A leucine on one helix of the mitomycin resistance protein from Pseudomonadota sat at the center of this binding site, with four antibody side chains gathered around it. Variants of that antibody Fv were each compared with the baseline, the best design up to that point. All structures were computer models, and the binding outcomes were predictions drawn from them rather than measurements.

Target sequence: MHPAKVDRAHLLRLTDLPNVGPACEKDLQQIGCRMPAQLHGRDAYDMYAQLCLRTGVTHDPCVIDVFLSLVRFMQGEPARNWWDFSAERKATLAAERTGTRATAPPPGRRVANTSTSTGASSDGKHRP

Starting Fv: VH: QVQLVQSGAEVKKPGASVKVSCKASGYNFILSPINWMRQAPGQGLEWMGWIFPLGRRTKYADKFQGRVTFTLDTSISTAYMELSRLRSDDTAVYYCARGESGIGNAFAYWGQGTLVTVSS VL: DVVMTQSPLSLPVTLGQPASISCRSSQSLLDSDGNTFLHWYLQKPGQSPQLLIYKVSNRASGVPDRFSGSGSGTDFTLKISRVEAEDVGVYYCMQMLEDQGTFGQGTKLEIK

Predicted starting complex, target first:
């Protein structure tokens, strides 16, 4: 749906989301997103990786921009055109190449239920 | 031109670990998975799993689950495969590979292979 | 895991004659999106494997048109219309259903 037409009070289908047409709806379904609520807490870059793996295709990086627009909209940001996210995506991918990724943690991924400062023991539980 | 260059041959004792490197060039390292395979002398190919650099997702073949770990250093476009608690039947040539940009799980590009010998 | 079974395991062929290699999976390789990720590789003596055929029937770049792939579901075939000396090596089928790979045992093609 065109971002200007999106009604946050009536998110019943994937196509009610900003920038989501039939092709994007199919992409979202392939990565296990069948309802708008299933985007909450997702990470756009993880969604892109999952789509590429699921389809066996290296998709155009602009797909990340569409996914960023969706994730941010579900976090409460205004509906925006997907190309408004291109500069951010390019910066993030550049930081990934240099190993200097921005410090914002991925949404929906929590290492532990760390309410606190426990002992000095740190251990990254590594997960496949 | 896409190129995958692996680290050199290694000799290990049973119970040790080995870490094989795979340096990639000529493509967008972040946007494509790296697969790992091995081949024991005179034997067929075995798939070990993959790592996708963006999001650092992994899949391990059941046979290697719990003994193999895939990691990355994205600053130097390098993937690593570490295999622990080595046995003599882990003696093999280890390969990294990646797909073509159109079909990511059909391995069009292979490293030269790394011979790992496990002997007492 | 999906088991891939190749036949024959050894294939002596006269130069200029056709060759055929069978690959069978323990379950259908048709995924929910209509894709069949079944691929063929050739490993020439002393070399890394090279991709021949992807998604059942598509030739990889630089692969001669004497190589063809066919099949669906659980049964797949690689054909060489006319075997040449450079075709010697071990042929592997490989599947990637749900991002989890399995190779067949390999078929060693030799010139008799």
């Amino acid at each position: 749906m065109h971002p200007a037409k999106v009604d946050r009070a009536h998110l019943l289908r994937l196509t009610d989301l900003p920038n989501v047409g039939p092709a994007c709806e199919k992409d979202l379904q392939q990565i296990g997103c069948r309802m708008p609520a299933q985007l909450h807490g997702r990470d756009a870059y993880d969604m892109y990786a999952q789509l590429c793996l699921r389809t066996g295709v290296t998709h155009d990086p602009c797909v990340i921009d569409v996914f960023l627009s969706l994730v941010r909209f579900m976090q409460g940001e205004p509906a925006r055109n997907w190309w408004d996210f291109s500069a951010e995506r390019k910066a993030t991918l550049a930081a990934e190449r240099t190993g200097t990724r921005a410090t914002a943690p991925p949404p929906g991924r929590r290492v532990a239920n760390t309410s606190t400062s426990t002992g000095a023991s740190s251990d990254g539980k590594h997960r496949p | 031109q896409v190129q995958l260059v692996q680290s050199g041959a290694e000799v290990k004792k049973p119970g040790a670990s080995v870490k094989v490197s795979c340096k990639a060039s000529g493509y967008n390292f972040i946007l494509s998975p790296i697969n790992w395979m091995r081949q024991a002398p005179g034997q067929g190919l075995e798939w070990m799993g993959w790592i996708f650099p963006l999001g650092r997702r992994t899949k391990y073949a059941d046979k290697f689950q719990g003994r193999v770990t895939f990691t990355l250093d994205t600053s130097i476009s390098t993937a690593y495969m570490e295999l622990s608690r080595l046995r003599s039947d882990d003696t093999a040539v280890y390969y990294c590979a990646r797909g073509e940009s159109g079909i990511g799980n059909a391995f069009a590009y292979w490293g030269q292979g790394t011979l790992v010998t496990v002997s007492s | 895991d999906v088991v891939m079974t190749q036949s024959p395991l050894s294939l002596p062929v006269t130069l200029g004659q056709p060759a055929s290699i069978s690959c069978r999976s323990s379950q259908s390789l048709l995924d929910s999106d209509g894709n069949t990720f079944l691929h063929w590789y050739l490993q020439k003596p002393g070399q890394s494997p090279q991709l021949l055929i992807y998604k059942v029937s598509n030739r990889a770049s630089g692969v001669p048109d004497r190589f063809s792939g066919s099949g669906s579901g659980t049964d797949f075939t690689l054909k060489i219309s006319r075997v040449e000396a450079e075709d010697v090596g071990v042929y592997y089928c490989m599947q990637m259903l749900e991002d989890q790979g399995t190779f067949g045992q390999g078929t060693k093609l030799e010139i008799k």

Numbering is sequential along each chain; antibody residues are marked heavy or light, and all others belong to the target. The central leucine was Leu53, and its partners were heavy Pro33, heavy Trp50, heavy Phe52 and light Asp99.

## Light S32T

Once light S32T was made, the predicted interaction with the target weakened. In CDR-L1, light Ser32 had formed a hydrogen bond with target Arg54. Threonine keeps the hydroxyl and adds a methyl group, but the variant could not be placed reliably on the target, so the cause remained unclear.

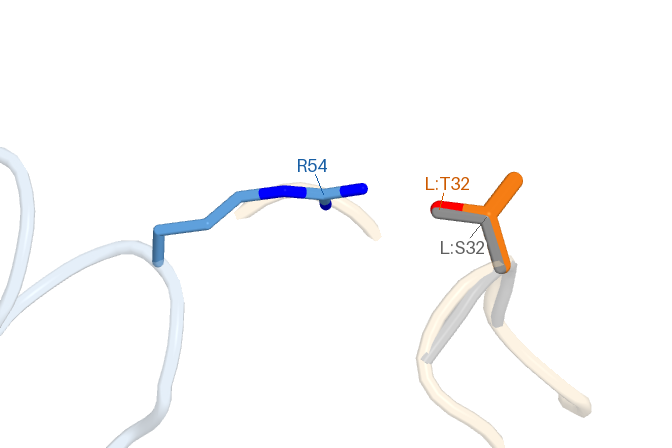
Light S32T, overlaid on the earlier design's pose, with the old side chain in gray, the new one in orange and target Arg54 in blue. Only one of the repeated predictions is pictured each time, with dashes for its possible hydrogen bonds; only those that persist from model to model count as bonds in the text.

## Light D99G

Given light D99G, the variant was expected to bind about as well as the baseline. This CDR-L3 position stopped touching Leu53, while light Phe37 picked up contacts with Thr55 and Gly56, perhaps in compensation. The starting design remained the baseline.

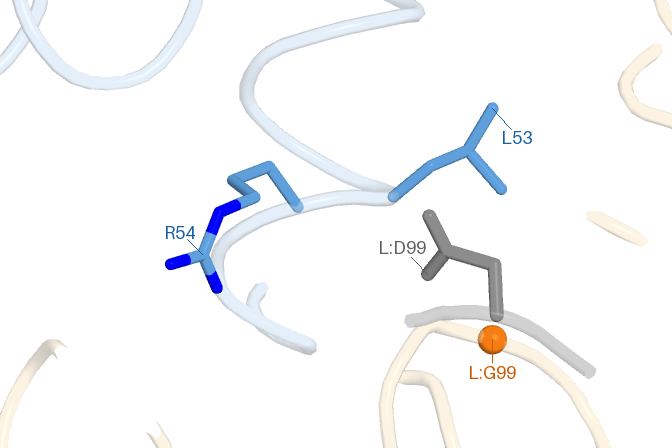
Light D99G beside target Leu53 and Arg54.

## Heavy G55R

Heavy G55R appeared to boost predicted binding greatly. The CDR-H2 glycine had made no consistent contact, whereas arginine formed salt bridges with Asp43 and Glu96 and rested against Tyr45 and Asp46. Its length and positive charge probably suited this acidic patch, where two separate stretches of the target came together. The substitution was carried forward.

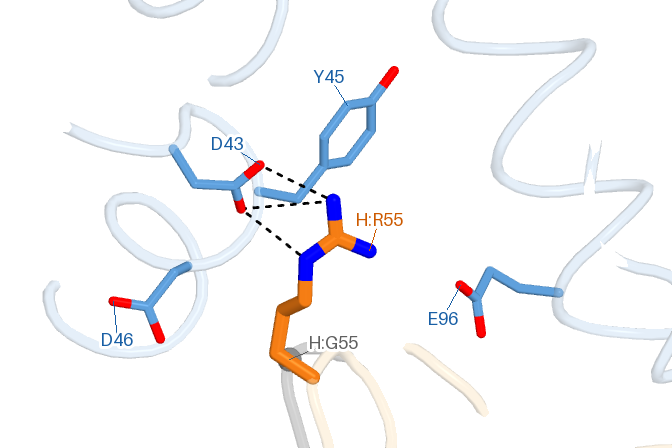
Heavy G55R with target Asp43, Tyr45, Asp46 and Glu96.

## Light D33N

With light D33N in place, the modeled interaction strengthened. The CDR-L1 aspartate had packed against Gln30, hydrogen-bonded to it and formed a salt bridge with Arg54. Asparagine kept only the packing, while heavy Leu54 gained contact with Leu93. These changes did not readily explain the improvement, but the variant became the baseline.

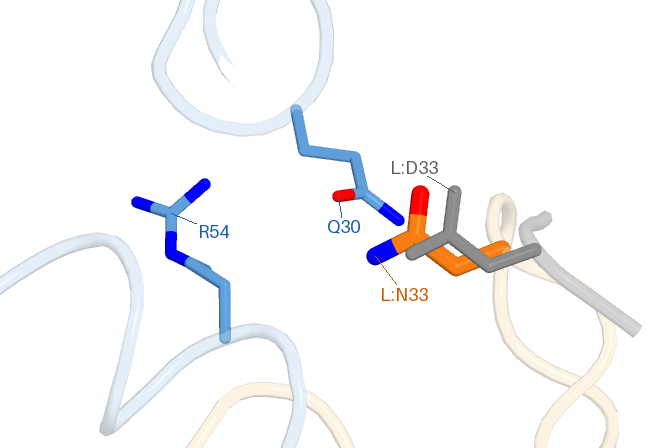
Light D33N beside target Gln30 and Arg54.

## Heavy P33N

The heavy P33N variant was expected to fall far short of the baseline. Both residues touched Leu53 from CDR-H1. Elsewhere, hydrogen bonds from CDR-H3 rearranged and heavy Leu31 lost contact with Leu93. Proline's rigid, nonpolar ring was probably a better neighbor for a leucine than a polar amide, and it stayed.

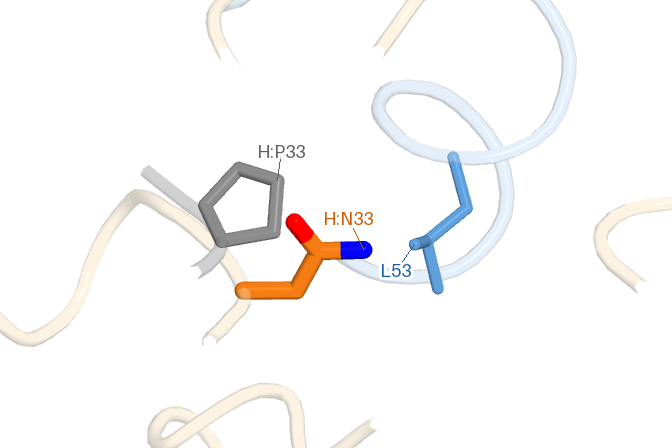
Heavy P33N next to target Leu53.

## Heavy N105A

Heavy N105A appeared neutral for predicted binding and was not kept. The CDR-H3 asparagine had no stable target partner, and alanine only grazed Gly56. Light Phe37 gained contact with Arg54, while heavy Ser101 lost its backbone hydrogen bond to Thr58. Little seemed to depend on the amide.

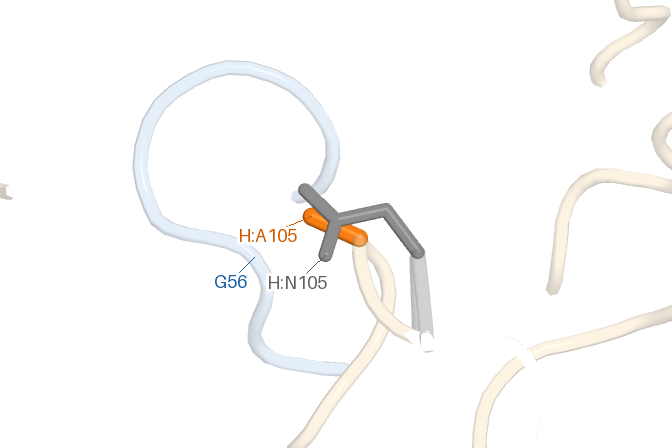
Heavy N105A near target Gly56.

## Heavy I103N

Once heavy I103N was made, the computed interaction grew stronger. Neither residue did more than brush Gly56, but the surrounding CDR-H3 changed its hydrogen bonds. Heavy Gly102 replaced heavy Gly104 as the backbone partner of Gly56, heavy Asn105 reached the backbone of Leu53, and heavy Ser101 held the Thr58 backbone through its side chain instead of its main chain. Heavy Leu31 lost contact with Leu93.

A polar residue may have suited this largely unengaged position, or helped the loop settle. The substitution joined the baseline.

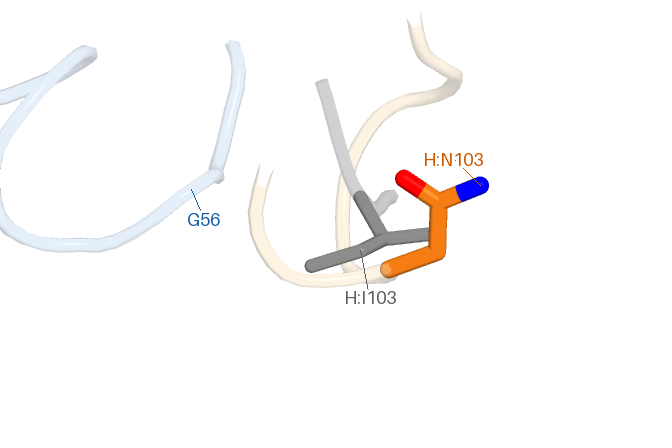
Heavy I103N near target Gly56.

## Heavy G102W

Given heavy G102W, binding was expected to fall well below the baseline's. Glycine's backbone hydrogen bond with Gly56 gave way to glancing contacts with Gly56, Val57 and Thr58. The antibody shifted on the target, and despite some new contacts elsewhere, heavy Ser101 and heavy Asn105 lost their hydrogen bonds too. The loop probably needed glycine's small size or flexibility here, and the variant was dropped.

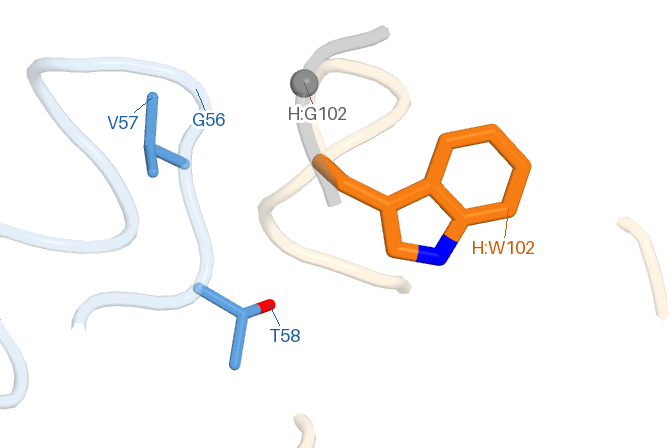
Heavy G102W with target Gly56, Val57 and Thr58.

## Heavy F52V

In the models, heavy F52V appeared to compromise binding severely. The CDR-H2 phenylalanine had covered Ala49, Cys52 and Leu53, whereas valine scarcely reached Ala49 and Leu53. Heavy Pro33 also lost its hold on Leu53, as did heavy Leu54 on Tyr48. Valine was apparently too small to support this hydrophobic cluster, so phenylalanine remained.

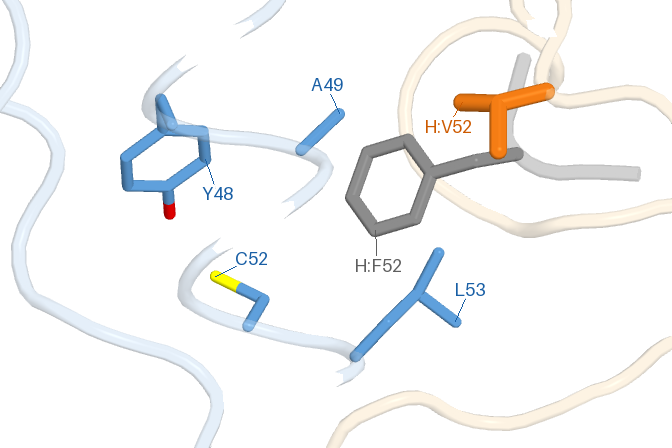
Heavy F52V with target Tyr48, Ala49, Cys52 and Leu53.

## Heavy G104A

After heavy G104A, the predicted interaction stayed about as strong as before. Where glycine had skimmed Gly56, alanine packed against it and made a backbone hydrogen bond. However, heavy Gly102 and heavy Asn105 lost their bonds to the target, suggesting a trade between comparable loop arrangements. The baseline was unchanged.

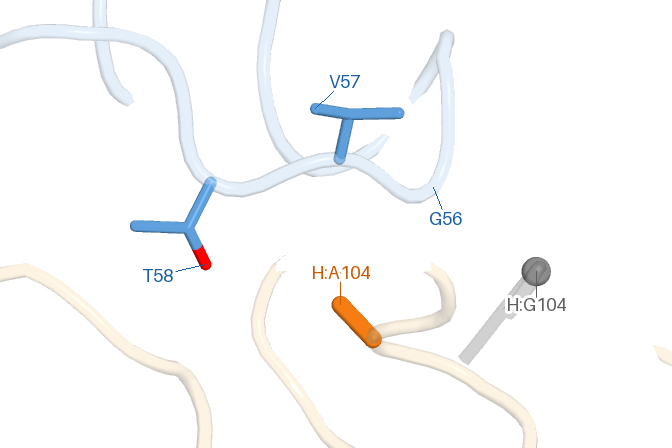
Heavy G104A with target Gly56, Val57 and Thr58, the old binder overlaid on the new pose.

## Heavy N105G

The heavy N105G variant was expected to roughly equal the baseline and was not adopted. Asparagine's hydrogen bond to the Leu53 backbone disappeared, leaving glycine in faint contact with Gly56. As with the earlier alanine, the result suggested that this side chain was dispensable.

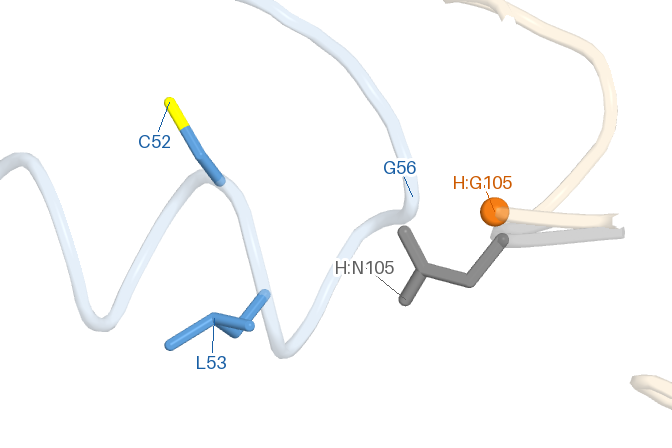
Heavy N105G with target Cys52, Leu53 and Gly56.

## Heavy S101K

Heavy S101K appeared to make little difference to computed binding. Both residues lay against Thr58 and hydrogen-bonded to its backbone, serine through its hydroxyl and lysine through its main chain. Backbone bonding to Gly56 passed from heavy Gly102 to heavy Asn103 and heavy Gly104. CDR-H3 again seemed to have several workable arrangements, and serine stayed.

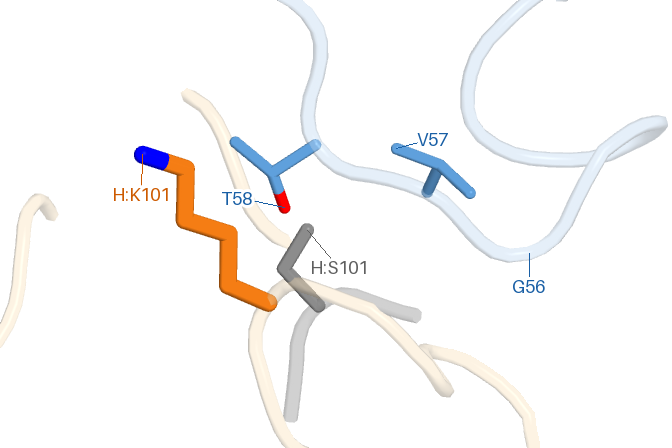
Heavy S101K with target Gly56, Val57 and Thr58.

## Heavy R55G

Once heavy R55G restored the starting glycine, the predicted interaction was badly undermined. The salt bridges to Asp43 and Glu96 vanished along with the packing against Tyr45, leaving only a slight touch on Asp46. This supported the arginine's importance in the updated baseline, which retained it.

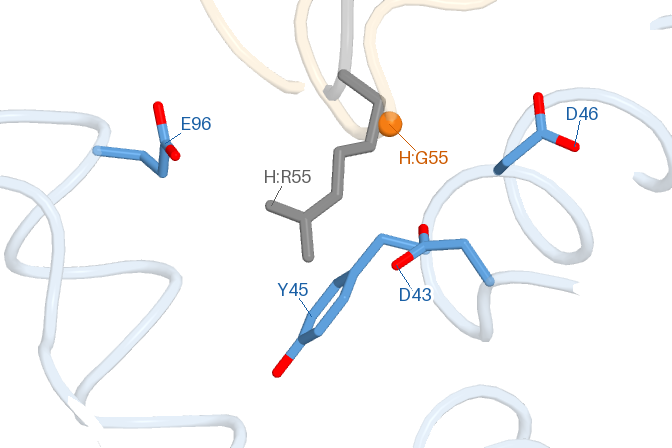
Heavy R55G with target Asp43, Tyr45, Asp46 and Glu96.

## Heavy L31Y

Given heavy L31Y, the variant was expected to bind less well than the baseline. The CDR-H1 leucine had rested on Tyr48, and tyrosine reached Pro61 and Leu93 as well. Meanwhile, Leu93 gained contact with heavy Ile30 but lost it with heavy Leu54. The larger ring may have disturbed neighboring packing, and it was not kept.

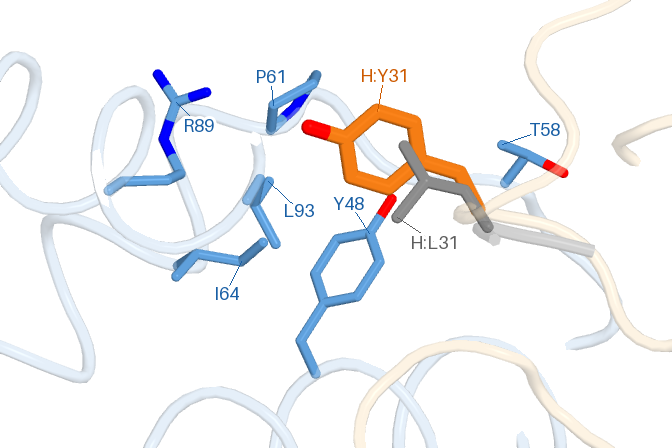
Heavy L31Y among target residues including Tyr48, Pro61 and Leu93.

## Heavy I30R

Heavy I30R appeared to cut predicted binding sharply. Isoleucine had packed against Glu96 and Arg97. Arginine kept those contacts, added Leu93 and hydrogen-bonded to the backbones of Leu93 and Glu96, but it brought its positive charge close to Arg97. Heavy Leu54 also lost contact with Leu93. Repulsion and altered packing probably outweighed the new bonds, and isoleucine stayed.

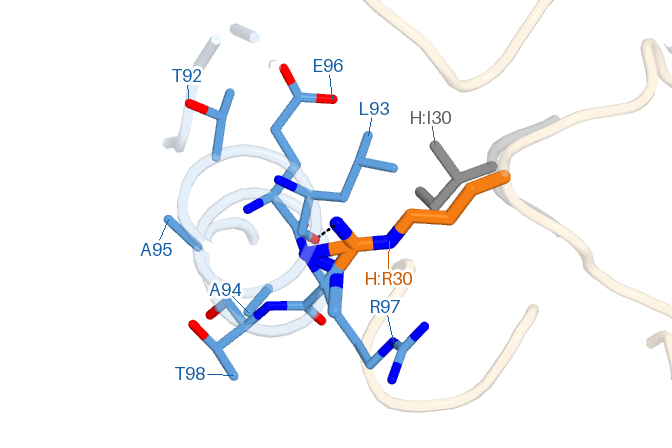
Heavy I30R beside the target stretch from Thr92 to Thr98.

## What this target wants

The best design combined heavy G55R + heavy I103N + light D33N. It was predicted to bind far better than the start, and its interface was modeled with confidence.

Final Fv: VH: QVQLVQSGAEVKKPGASVKVSCKASGYNFILSPINWMRQAPGQGLEWMGWIFPLRRRTKYADKFQGRVTFTLDTSISTAYMELSRLRSDDTAVYYCARGESGNGNAFAYWGQGTLVTVSS VL: DVVMTQSPLSLPVTLGQPASISCRSSQSLLDSNGNTFLHWYLQKPGQSPQLLIYKVSNRASGVPDRFSGSGSGTDFTLKISRVEAEDVGVYYCMQMLEDQGTFGQGTKLEIK

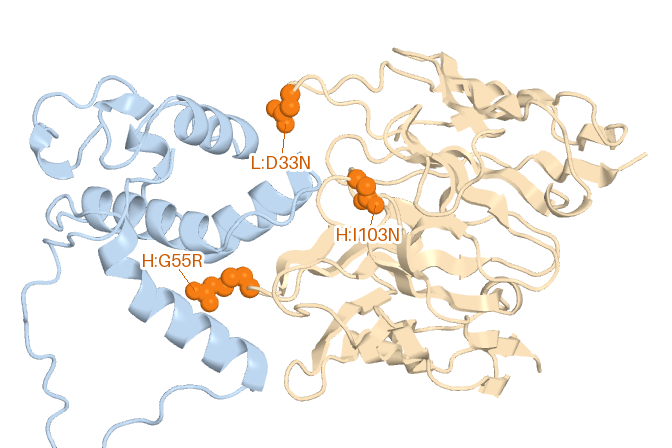
The final complex, with the target in pale blue, the binder in pale orange and side chains that differ from the start as orange spheres.

The predictions favored a hydrophobic center with charged partners alongside. Around target Leu53, that meant a large aromatic side chain at heavy 52 and proline at heavy 33. Heavy Trp50 and heavy Leu54 also packed against this helix, though neither was varied. The acidic patch of Asp43 and Glu96 strongly favored arginine at heavy 55, while heavy 30 and heavy 31 did better with their aliphatic side chains.

Along the target's Gly56 to Thr58 loop, the models favored glycine at heavy 102 and asparagine at heavy 103, and tolerated the changes tried at heavy 101, 104 and 105. On the light chain, they preferred asparagine at 33 and serine at 32.

The changes to avoid, by these predictions, were smaller or more polar replacements in the hydrophobic cluster around Leu53, extra bulk at heavy 31 or heavy 102, and a positive charge at heavy 30 beside target Arg97.